Editing a minibinder against SEC13

The target was fungal protein transport protein SEC13, a beta-propeller component of the COPII vesicle coat. Its site combined beta strands bearing aromatic and aliphatic side chains with neighboring loops near the N-terminus.

Target sequence: MDHKIFHAHGIGVNSVSWAPSSQPGSLVSANAGGKEGGVRRFVTGGSDNLLRVWGWDQASLSYKVEGAPLQGHGDWVRDVAWSPTVLQKSYISSASQDKTVRIWTSSAASSPGQWESKVLQFEREVWRVSWSLSGNVLAVSGGDNKVSLWKENLRGEWECVKEIEE

Starting binder, 85 residues: GFDDIDFDDFPVDEGSSLRAKEDLAKDIIILLFRALEEPMSRKKRARIVRKSMKARKKLKKAGLSKQILALIRQLADMVAEEFGL

Predicted structure:
Amino acid sequence: MDHKIFHAHGIGVNSVSWAPSSQPGSLVSANAGGKEGGVRRFVTGGSDNLLRVWGWDQASLSYKVEGAPLQGHGDWVRDVAWSPTVLQKSYISSASQDKTVRIWTSSAASSPGQWESKVLQFEREVWRVSWSLSGNVLAVSGGDNKVSLWKENLRGEWECVKEIEE
Amino acid sequence: GFDDIDFDDFPVDEGSSLRAKEDLAKDIIILLFRALEEPMSRKKRARIVRKSMKARKKLKKAGLSKQILALIRQLADMVAEEFGL
Repeated sequence: MDHKIFHAHGIGVNSVSWAPSSQPGSLVSANAGGKEGGVRRFVTGGSDNLLRVWGWDQASLSYKVEGAPLQGHGDWVRDVAWSPTVLQKSYISSASQDKTVRIWTSSAASSPGQWESKVLQFEREVWRVSWSLSGNVLAVSGGDNKVSLWKENLRGEWECVKEIEE
Repeated sequence: GFDDIDFDDFPVDEGSSLRAKEDLAKDIIILLFRALEEPMSRKKRARIVRKSMKARKKLKKAGLSKQILALIRQLADMVAEEFGL
């Protein structure tokens, strides 16, 4: 195998998060000629300021990078989290030394590997992102010793709905 | 760093929560990616591969996803092949 194909981040991966399985028991897929199951996608974030999405490739029985790296952060990506939401959109959040969280979305209607982001600005570096079990609340913590909770409104905008001192 | 981690100090079995199993797997995967991409000695890379595969065996017995286990194997094999381990 050519090792050049399997590149993640040039100076280190800081966090990994699995996408929700859409199909433990899902039936028919003739795509790639295989059966489905398990963890099909994951995201990495690293000190090259990028996120990369990886998908299971049934033909090679291995994970491959899907599409171009997700660009936007201006400093290390410290944490990534793939939302457990399984409906029409996939959501990934990322926390960065650049004092932002980015919320990346990809819809079922878009081409694979196409992600758009919305930016949440903070006063300090952001260390962690995590999703509630339903995927409808994003928790963010960083250098200000606070946890903020965020929800998407009907217009697709993210609003802080609570802030908790740690 | 991560090379200070002793996987024998992180017990994982069938009774462990899904979160605990996934956290260990994430640590292993991050370590293997670093072994592929960062400067380190051949001896350190060999140790990372050995410890990762030992932890993989524990995670398999604990019921972790077959595809996550396959990823750990894939990365460990890549490190071993690239660096002649």

The binder faced this site with helices 1 and 3. Each step edited the working design, the best binder so far, and was compared with it. All structures and binding effects described here were predicted by computation, not measured in a laboratory.

Step 1. Q67I and M78V, both in helix 3, lowered predicted affinity and were dropped. Q67 had hydrogen-bonded to the backbone of target G37, which isoleucine's hydrocarbon side chain could not do; I67 lay against target W56 and Y63. V78 kept methionine's contact with target F6 and added M1 and H3. The lost hydrogen bond may have mattered, but the edits were not separated.

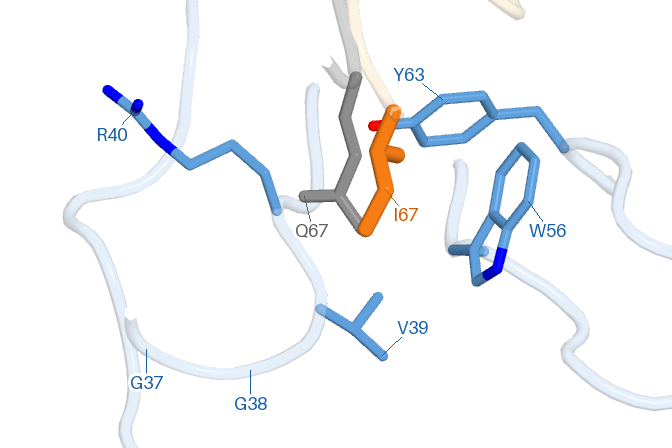
Q67I near target G37, W56 and Y63, with the old side chain gray, the new one orange and target residues blue. Here and below, any dashes link polar atoms that lie close in one sampled model; a bond that most other predictions lack is treated as absent in the text.

Step 2. E37D, in helix 1, gave stronger predicted binding and entered the working design. Glutamate had hydrogen-bonded to the backbone of target A8 and H9. Aspartate kept those bonds, added one to the H7 backbone, and rested against F6 and H7. The shorter side chain probably placed its carboxylate better along this loop, outweighing a lost hydrogen bond between binder E82 and target H3.

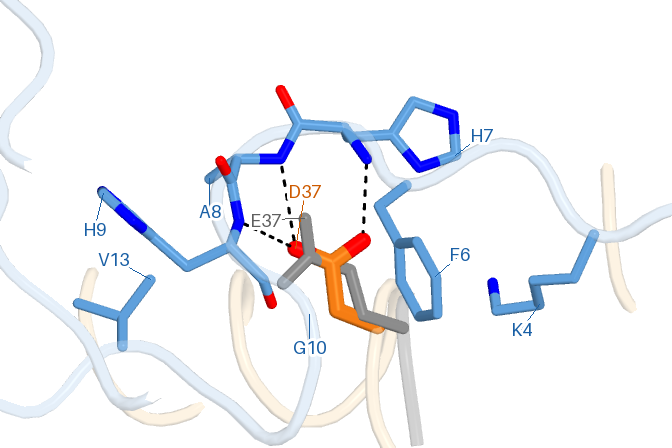
E37D beside target F6, H7, A8 and H9.

Step 3. E22I with M78T was inferior by the score and was not kept. In helix 1, I22 retained glutamate's contact with target W18 and added target L27. The smaller, polar T78 met target H3 and F6, whereas methionine in the working design had touched H7. The binder also shifted on the target, making either edit's share hard to judge.

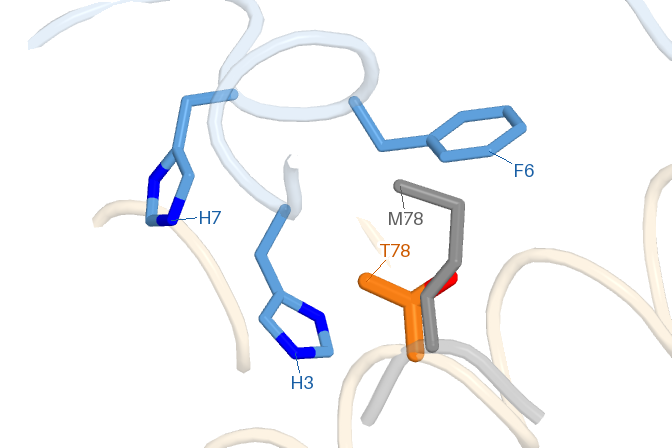
M78T with target H3, F6 and H7.

Step 4. Predicted binding was weaker with E22V and E82Q, so both were discarded. V22 left target W18 for L27. In helix 3, E82 had formed a salt bridge with target K4 and a hydrogen bond to H7. Neutral glutamine lost both, bonding instead to the backbone of target F6. Losing the charge pair was a plausible cost, although V22 could also have contributed.

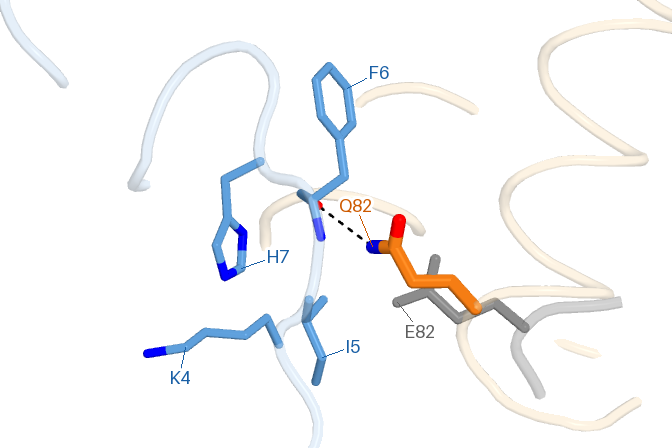
E82Q alongside target K4, I5, F6 and H7.

Step 5. M78E alone gave lower predicted affinity and was set aside. Methionine had lain against target H7, while glutamate touched K4 without forming a salt bridge. This suggested that a flexible, nonpolar side chain against the histidine ring was worth more than an acid near the lysine.

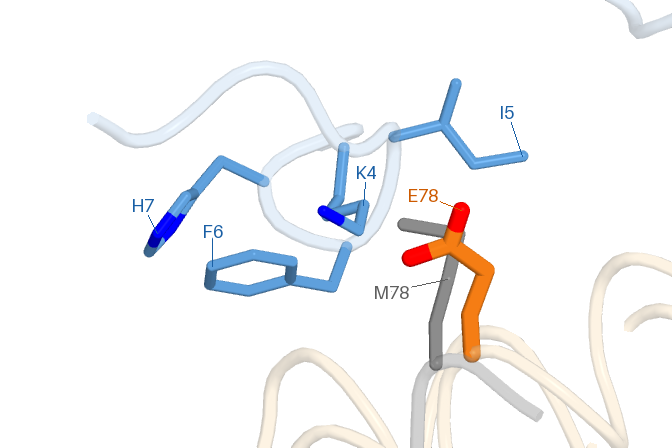
M78E near target K4 and H7.

Step 6. E38K left predicted affinity about the same, and the working design retained glutamate. In the loop after helix 1, E38 had touched target G12, and lysine reached I11 as well. Since reversing the charge made so little difference, charge seemed unimportant here.

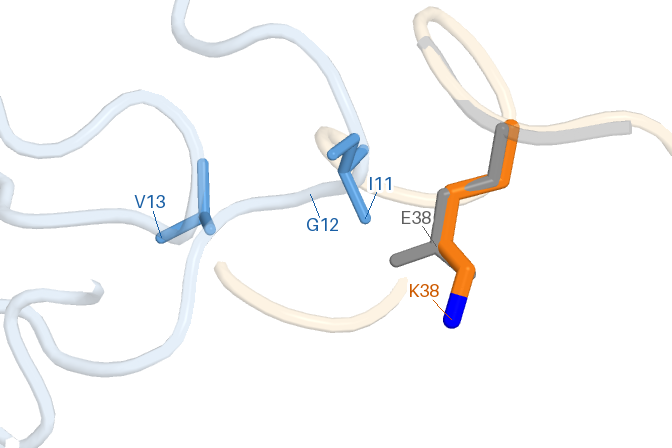
E38K next to target I11 and G12.

Step 7. K26Y, in helix 1, made predicted binding far weaker and was rejected. Lysine had only grazed target V16 and W18, and tyrosine settled against V16. These contacts did not explain so large a loss.

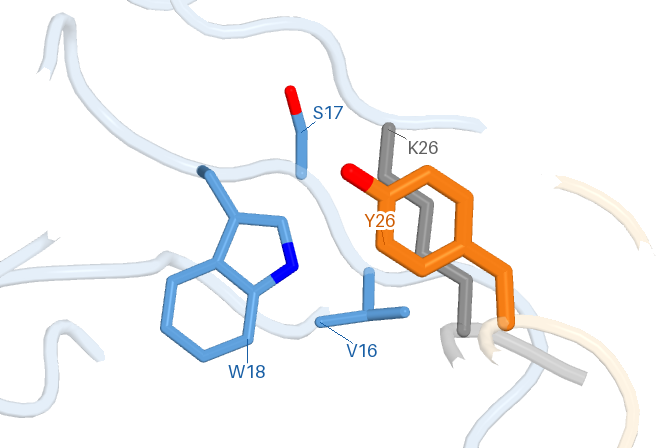
K26Y with target V16, S17 and W18.

Step 8. E22K and I29L, both in helix 1, were far inferior by the score and went no further. Both positions touched target W18 before and after. Nearby, binder F33 gained contact with target V16, and binder I30 lost target S15. The charge reversal or the altered branching might have disturbed the helix's fit, but these small contact changes left the cause unclear.

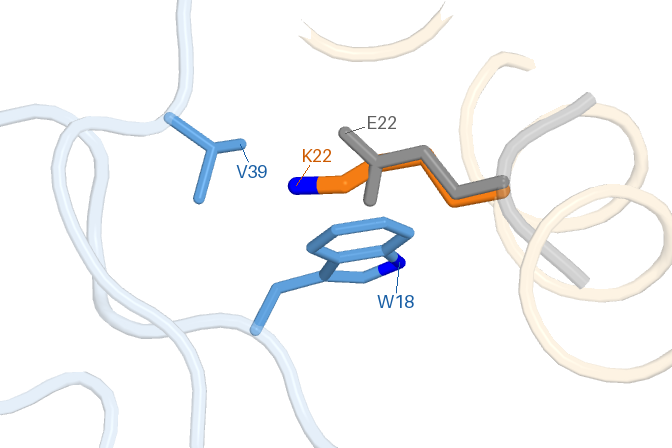
E22K near target W18 and V39.

Step 9. With F33W and E38V, predicted affinity was lower, and neither was retained. F33, in helix 1, had nestled among target A8, V13, F42, T44 and W54. Tryptophan kept these partners and added a hydrogen bond to the target F6 backbone. However, V38 only brushed target I11 and G12, and binder Q74 lost its hydrogen bond to the target Y63 backbone. The larger ring may have disturbed helix 3, though its effect was not isolated.

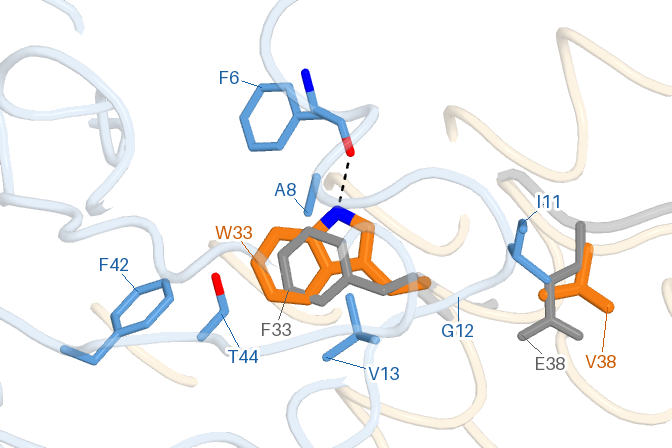
F33W and E38V among target F6, A8, I11, G12, V13, F42 and T44.

Step 10. E38L together with Q67E raised predicted affinity, and both joined the working design. Leucine extended the loop's contact from target G12 to I11, a suitable nonpolar partner. Q67 had rested on target W56 and Y63; E67 lay against target G38 and made a backbone hydrogen bond to Y63. Binder A70 lost contact with target W56. Either edit, or both, could have supplied the gain.

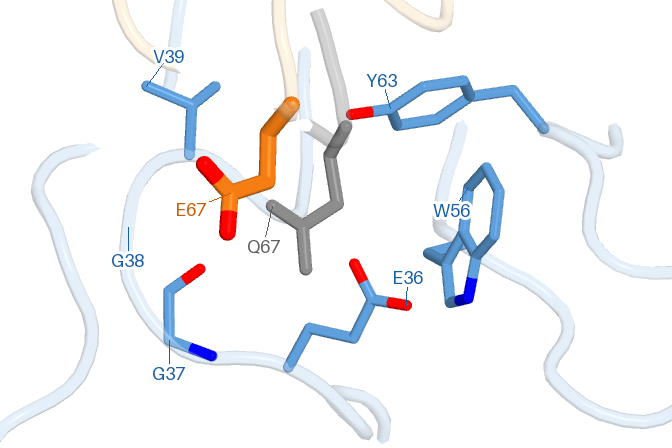
Q67E beside target G38, W56 and Y63.

Step 11. D37T produced far weaker predicted binding and was dropped. Aspartate had hydrogen-bonded to the backbone of target H7, A8 and H9, while its own main chain bonded to target K4. Threonine lost these bonds and only skimmed target F6, G10 and G12. Neighboring binder L36 also released target K4 and H7. A short hydroxyl side chain apparently could not replace a carboxylate in organizing this loop.

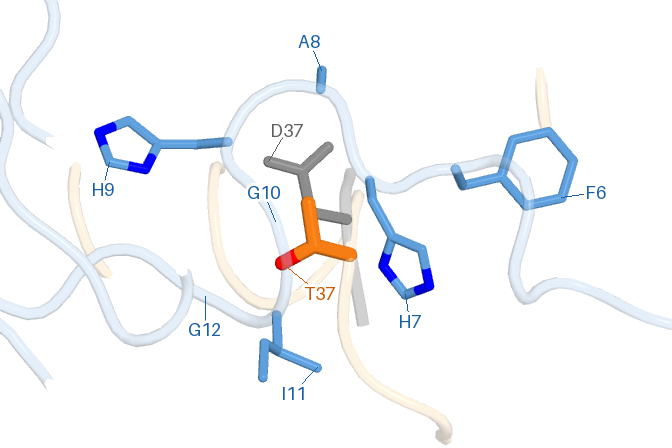
D37T along target F6, H7, A8, H9, G10 and G12.

Step 12. Predicted affinity was far lower with D37Y, and aspartate stayed. Tyrosine touched target A8 but made none of aspartate's hydrogen bonds. The binder moved, and its L36 again lost target K4 and H7. With both a small and a large neutral replacement faring poorly, the loop appeared to favor an acid that could accept backbone hydrogen bonds.

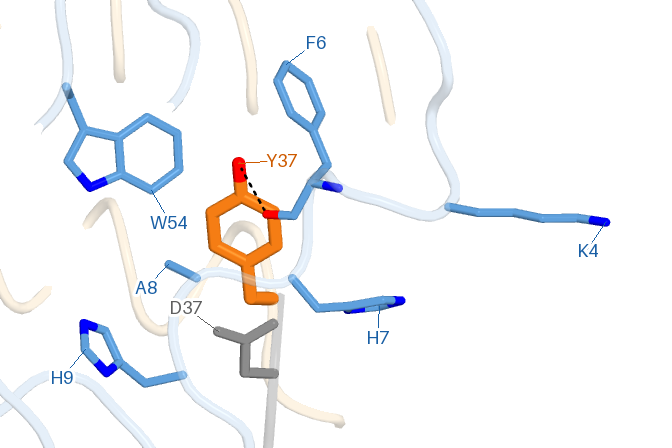
D37Y near target K4, H7, A8 and H9.

Step 13. The pair R34F and L38I was far inferior by the score and was discarded. In helix 1, R34 had hydrogen-bonded to target N14 and the V13 backbone. Phenylalanine, lacking donors, merely lay against target G12. I38 kept target I11 but lost G12, and binder L36 lost its bond to target K4. Removing arginine's bonds was a likely cost, though neither edit was tested alone.

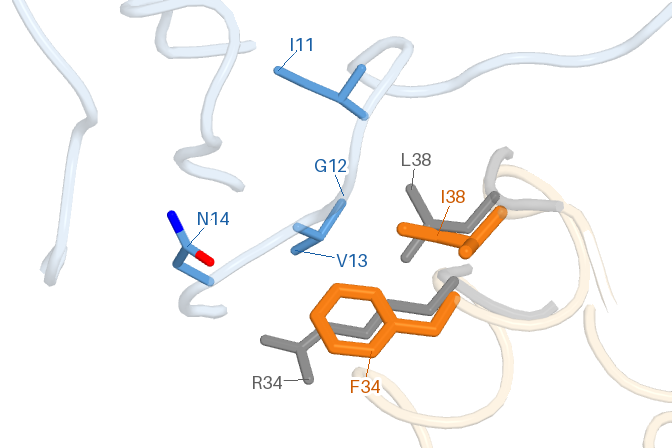
R34F and L38I with target I11, G12, V13 and N14.

Step 14. F33L and M78D weakened predicted binding and were not carried forward. Phenylalanine had touched target A8, V13, F42 and W54, but leucine reached only V13, probably underfilling this hydrophobic patch. D78 gave up methionine's contact with target H7, touching I5 and hydrogen-bonding to H3. Both changes may have hurt.

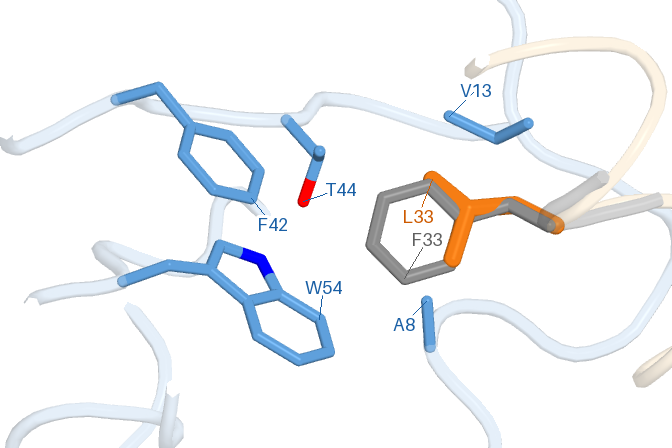
F33L facing target A8, V13, F42 and W54.

Step 15. E67I lowered predicted affinity, so the working design kept glutamate. Isoleucine touched target R40, losing the contact with target G38 and the backbone hydrogen bond to Y63. Because that bond involved the binder's main chain, the side chain probably acted indirectly, by altering how helix 3 sat.

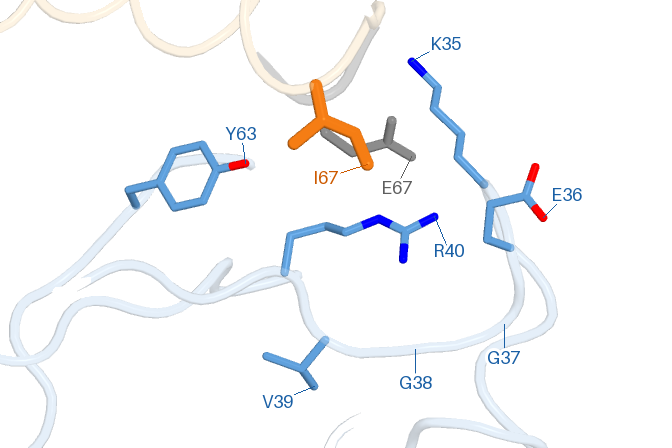
E67I near target G38, R40 and Y63.

The best design overall came from step 10 and carried E37D, E38L and Q67E. It was far superior to the start by the score, and its interface was predicted with confidence.

Final binder: GFDDIDFDDFPVDEGSSLRAKEDLAKDIIILLFRALDLPMSRKKRARIVRKSMKARKKLKKAGLSKEILALIRQLADMVAEEFGL

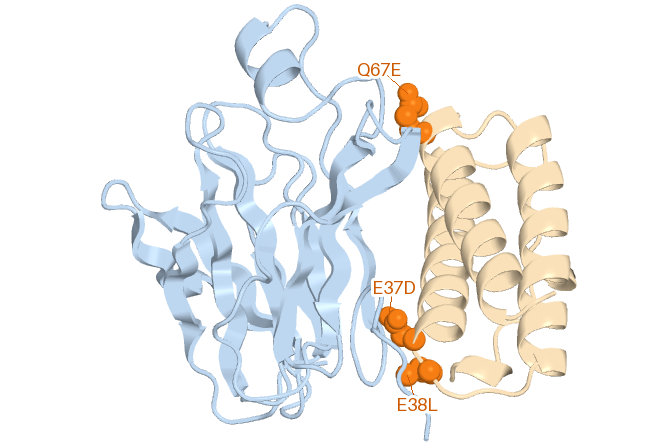
The final complex, with the target pale blue, the binder pale orange and the side chains changed from the start as orange spheres.

For this target, the predictions favored hydrogen bonds to exposed loop backbone beside a well-filled hydrophobic patch. The clearest preference was aspartate at binder position 37, engaging target H7, A8 and H9; glutamate was inferior, and threonine and tyrosine far inferior. Single edits also supported methionine over glutamate at binder 78, against target H7, and glutamate over isoleucine at binder 67, near target G38 and Y63.

Paired edits suggested, less firmly, phenylalanine at binder 33 against target V13, F42 and W54, arginine at 34 to bond with target V13 and N14, leucine at 38 against target I11, and an acid at 82 near target H7. Binder I30, L36, I68, L71 and Q74 also lined the interface but were never varied. The predictions argued against tyrosine at binder 26, the combination of K22 and L29, and trading polar anchors for hydrophobic bulk.